User: How does a small binder cover a surface that mixes greasy side chains, exposed backbone groups and charged residues? The target is a TlpA disulfide reductase family protein from Flavobacteriaceae, possibly one domain of it.

Target sequence: MSLSDPVFKNKVVIVQLMGSWCPNCLDESKFLVNYLEYNQNKDLAVLALAFEQAKTKERALQSIERLKDRIGISYPILLAQYGSYDKKKAQQKLPMLNHVLSYPTTIFVDKKGEVRKIHTGFNGSATGKKYEEFKLEFDSFLTGLLSE

Starting minibinder: DDDLEIEVAAFQDADNPDEILVIAWIYDPRTGRARLKFLGIGPASDEEKLVREAEEYARRFLRRQ

Reply: It has to bury nonpolar atoms while giving polar groups partners in place of water. The starting design, our first reference, does so with strands that pack against the target and hydrogen-bond to its backbone. All structures and binding outcomes here are computed, and none is measured.

User: What does E7->P/F11->L/A34->V do to the binder?

Reply: Binder E7 touches target P95, F11 sits against target L49, L78 and A80, and A34 pairs with the backbone of target V115. The mutant ranks lower. Those contacts persist and V34 adds target M96, but binder L39 and G40 lose backbone bonds to target S4 and L3. Proline may strain the first strand, or leucine may underfill the patch.

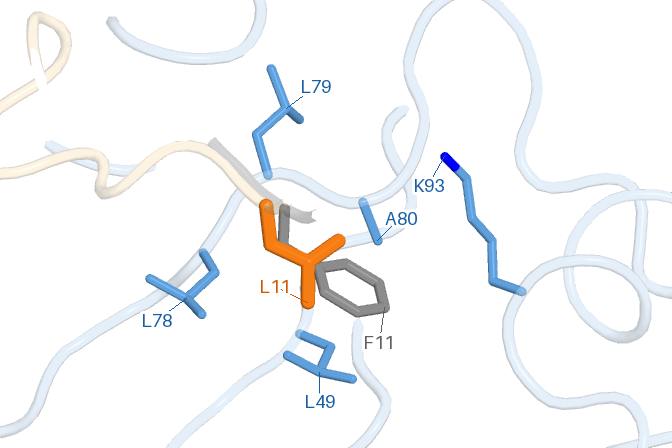
F11->L near target L49, L78 and A80, with the old side chain gray, the new one orange and target residues blue. These views use one predicted model apiece and draw its polar contacts as dashes; the text follows the consensus of the predictions, so the two can differ.

User: And A14->R/L21->V/E53->R?

Reply: Loop residue A14 touches target I64 and bonds to the I77 backbone, L21 on the second strand meets target L47 and L78, and helical E53 grazes target L3. Predicted binding is greatly reduced. No reliable pose emerges, so crowding by arginine or lost packing from valine are only guesses.

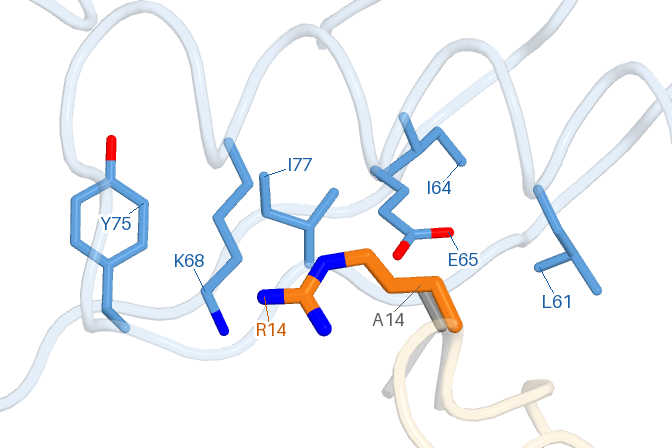
A14->R near target L61, I64 and I77.

User: What about A10->L/R35->K/L36->H?

Reply: A10 skims target K93. On the third strand, R35 lies against target G113 and E114, while L36 touches target M96 and V115 and bonds to the G113 backbone. This mutant ranks far lower, and its placement is uncertain. Polar histidine may suit the greasy site poorly, but its effect is not isolated.

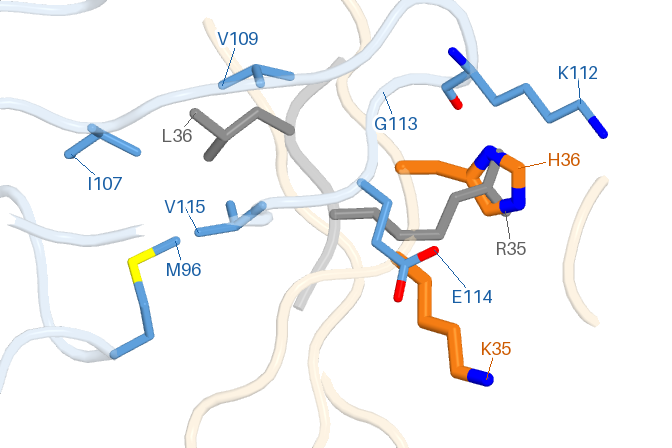
L36->H/R35->K laid onto the reference pose, near target M96, E114 and V115.

User: How does W25->Y fare?

Reply: W25, on the second strand, rests on target L94 and M96. The mutation is predicted to be neutral. Tyrosine meets target M96 and L97, suggesting that another aromatic ring can serve here. The bonds to target L3 and S4 disappear again, so they seem dispensable.

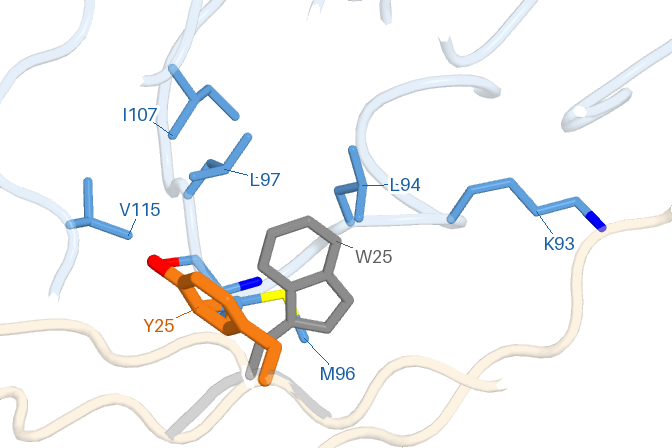
W25->Y beside target L94, M96 and L97.

User: What happens with E7->M/A9->Q/F11->Q?

Reply: Along the first strand, E7 touches target P95, A9 has no stable partner, and F11 covers target L49, L78 and A80. Predicted affinity decreases sharply, with no dependable pose. A polar amide replacing the ring on that nonpolar patch is a plausible cause, though the other mutations may contribute.

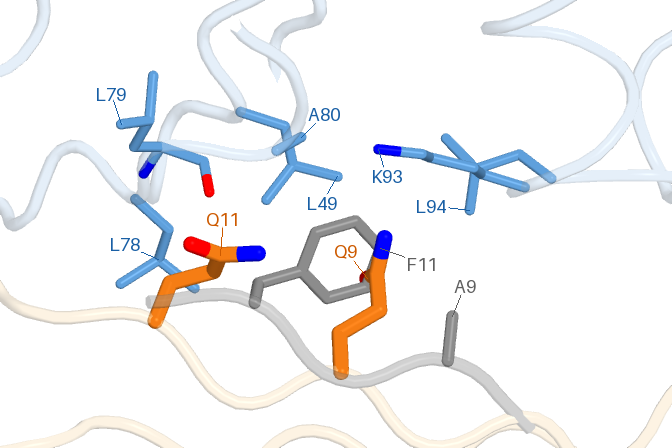
F11->Q/A9->Q near target L49, L78 and K93.

User: And A14->L?

Reply: A14 tucks against target I64 while bonding to the I77 backbone. The mutant is predicted to bind worse. Leucine reaches target L61, I64 and E65, but the I77 bond is lost. The larger side chain probably props the loop away, trading backbone pairing for surface contact.

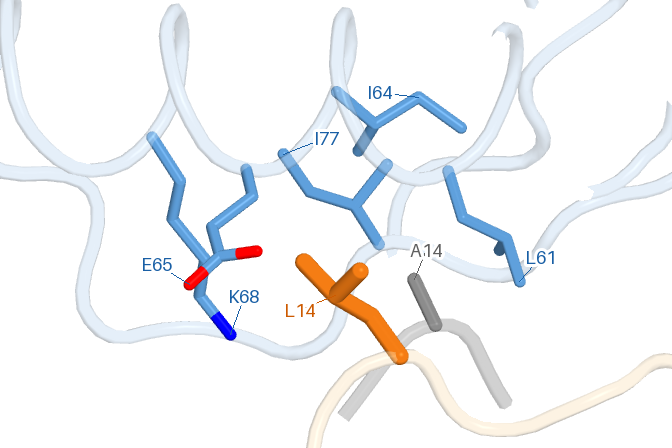
A14->L among target L61, I64, E65 and I77.

User: What does I41->Q change?

Reply: I41, on the third strand, leans on target D5. Predicted binding is essentially unchanged. Glutamine only brushes target M1, S2 and V7, which suggests that this edge contributes little.

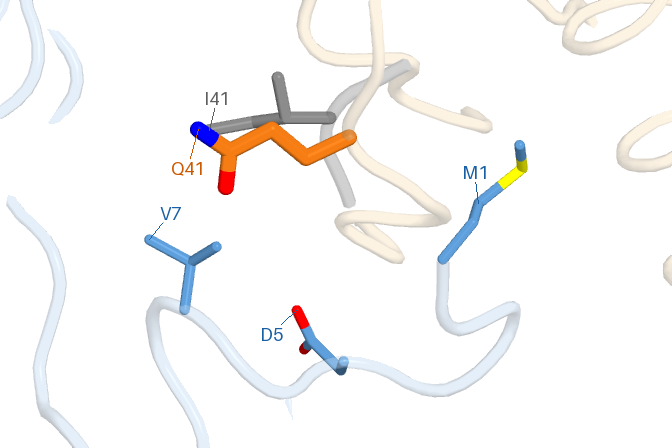
I41->Q near target M1, D5 and V7.

User: How about A10->V?

Reply: A10 makes only glancing contact with target K93. The mutation is predicted to be deleterious. Valine also just grazes K93. Elsewhere, binder L21 loses target L47, while gains include a salt bridge from binder R35 to target E114. These mixed changes do not explain the result.

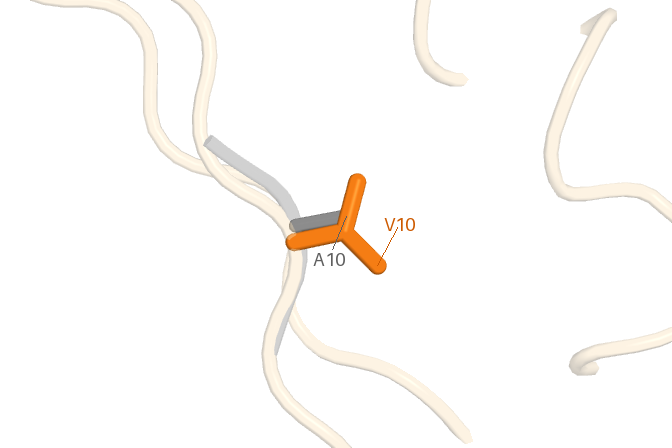
A10->V, with no target residue close enough to draw.

User: What comes of F11->Y/R35->W/F38->Y?

Reply: In the reference, still the starting design, F11 covers target L49, L78 and A80, R35 lies on target G113 and E114, and F38 contacts target F8, V13, V15 and L47. Predicted binding is greatly improved, and this mutant becomes the reference.

Y11 keeps its patch and adds target L79, W35 keeps arginine's partners, and Y38 has no lasting contact. Binder E7, V8 and A9 now engage target K93 through a salt bridge, a hydrogen bond and packing, respectively. The first strand may be better seated, and tryptophan's flat ring may suit the surface at glycine, but no single mutation can take the credit.

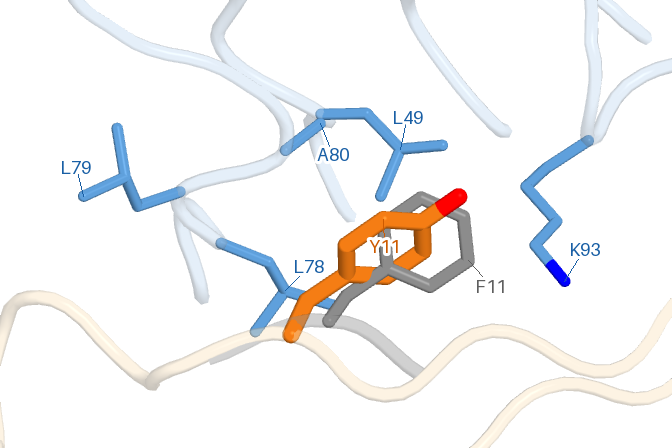
F11->Y beside target L49, L78, L79, A80 and K93.

User: And L62->V?

Reply: L62 sits in the binder's helix without a regular target partner. The mutant ranks higher and becomes the reference. Valine has no such partner either, and binder Q12 loses its hydrogen bond to target K57. The contacts offer no explanation, though an effect on the binder's own fold is possible.

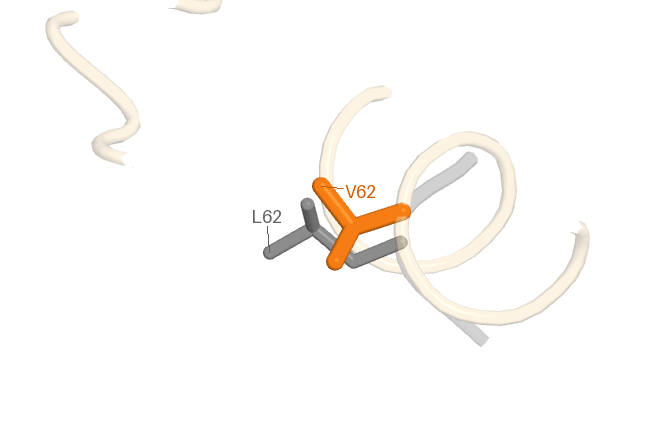
L62->V, with no target residue near enough to show.

User: What about E7->A/L21->M/L39->M?

Reply: E7 touches target P95 and forms a salt bridge with K93, L21 meets target L78, and L39 now rests on target F8 and L47. The combination is predicted to be neutral and is not kept. All retain their packing, M21 adds target F8, and M39 bonds to the backbone of target V7. The lost salt bridge is apparently minor or offset by these gains.

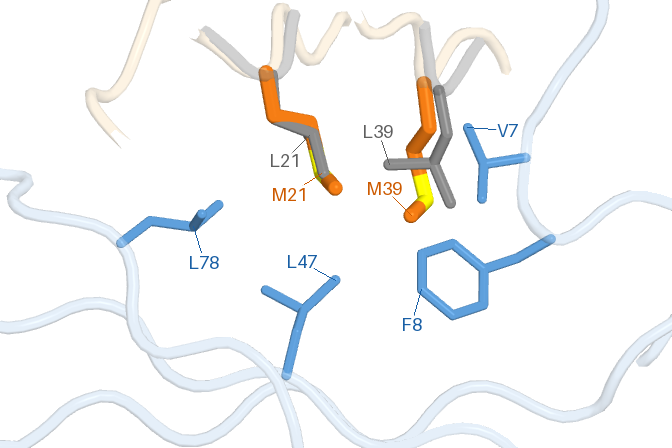
L39->M/L21->M near target V7, F8, L47 and L78.

User: How does Q12->I compare?

Reply: Q12, on the first strand, pairs its backbone with target L79. Predicted affinity stays about level, and the reference stands. Isoleucine preserves that bond and adds packing against target K57 and L79, so the backbone probably matters more than the side chain.

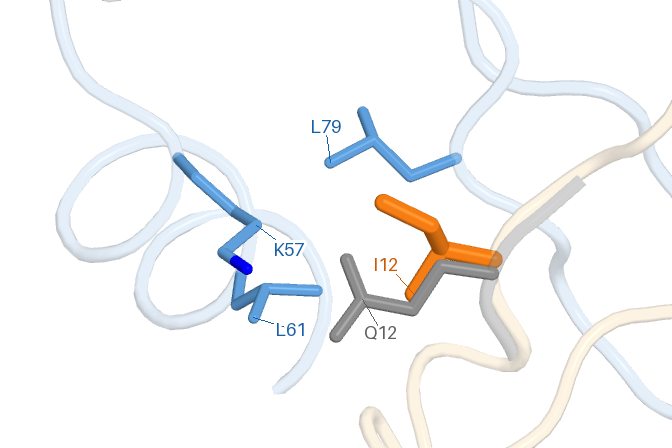
Q12->I beside target K57, L61 and L79.

User: And Y27->I?

Reply: Y27, on the second strand, lies over target P95 and M96. Predicted affinity decreases. Isoleucine still touches both, but nearby binder W25 loses target V15, L94 and I107. The tyrosine ring may help hold the tryptophan against that hydrophobic surface.

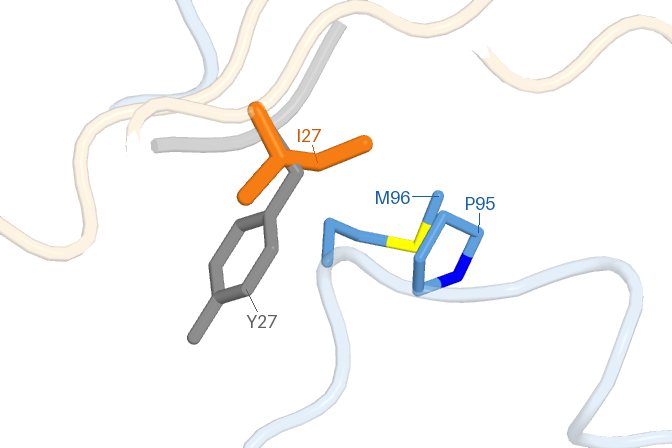
Y27->I next to target P95 and M96.

User: What does A14->L/W25->F/A44->Y do?

Reply: A14 meets target I64 and the I77 backbone, W25 spans target V15, L94, M96, I107 and V115, and loop residue A44 has no consistent contact. The mutant is predicted to bind much worse. L14 touches target L61 and I64, F25 shifts to target L49, L94, P95 and M96, and Y44 stays unengaged. Backbone bonds to target I77 and L79 vanish. Leucine, already unfavorable alone, likely contributes, and the smaller ring may add to the cost.

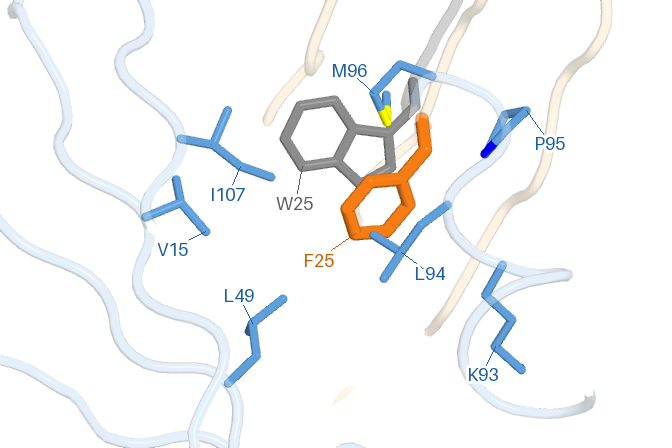
W25->F among target V15, L49, L94, M96 and I107.

User: What about L21->M alone?

Reply: L21 contacts target L78. Predicted binding is about unchanged, so leucine stays. Methionine meets the same residue, presumably because it offers similar nonpolar bulk.

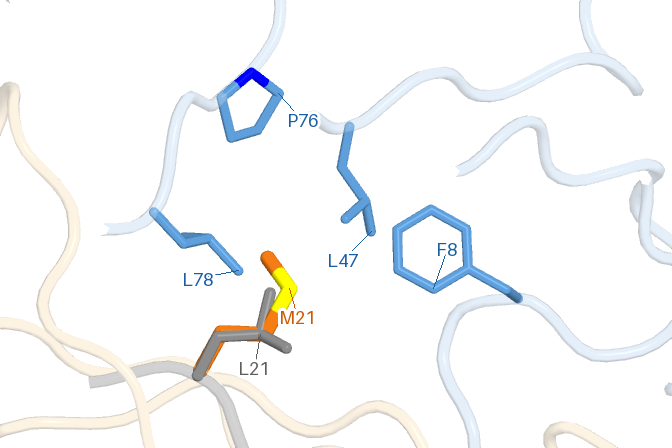
L21->M near target F8, L47 and L78.

User: And Q12->L?

Reply: Q12 holds target L79 through its backbone. This mutation is predicted to be neutral and is not carried forward. Leucine keeps the bond and touches target K57, again suggesting a tolerant side-chain position.

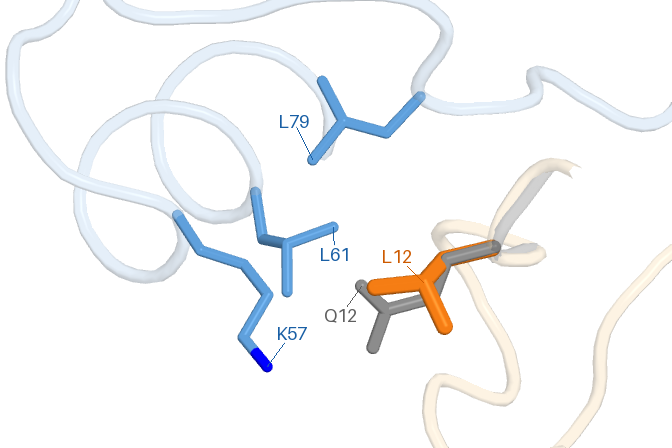
Q12->L beside target K57, L61 and L79.

User: Which design ranks highest overall?

Reply: The one carrying F11->Y/R35->W/F38->Y/L62->V. It is predicted to bind far better than the start, with a confidently modelled interface.

Final sequence: DDDLEIEVAAYQDADNPDEILVIAWIYDPRTGRAWLKYLGIGPASDEEKLVREAEEYARRFVRRQ

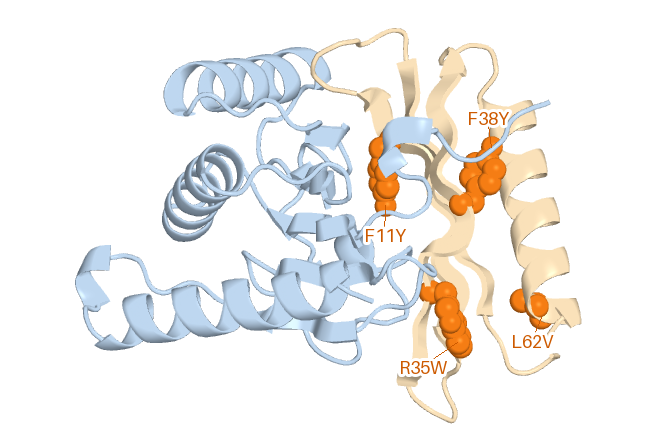
The final complex, with the target pale blue, the binder pale orange and side chains that differ from the start as orange spheres.

User: What does this target want from a binder?

Reply: The predictions favor backbone pairing on either side of a hydrophobic center. Binder Q12 and A14 pair with target L79 and I77, while binder A34 and L36 pair with target V115 and G113. Aromatic side chains cover the surface, with Y11 at target L49 and L78, and W25 and Y27 around target M96. Tyrosine also serves at 25 in the starting design. W35 lies over target G113 and E114, although Y11, W35 and Y38 are supported only as a group. At the rim, binder D15 and R33 form salt bridges with target K68 and E114, and away from the interface valine is favored at 62.

On the binder, the predictions favor alanine at 10 and 14, and tolerate the substitutions tried at 12 and 41 and methionine at 21. They argue against replacing the ring at 27 with isoleucine and, less certainly because those mutations come in combinations, against losing the ring at 11 or making 36 polar. Above all, avoid bulk that gains contact at the expense of the central backbone pairing.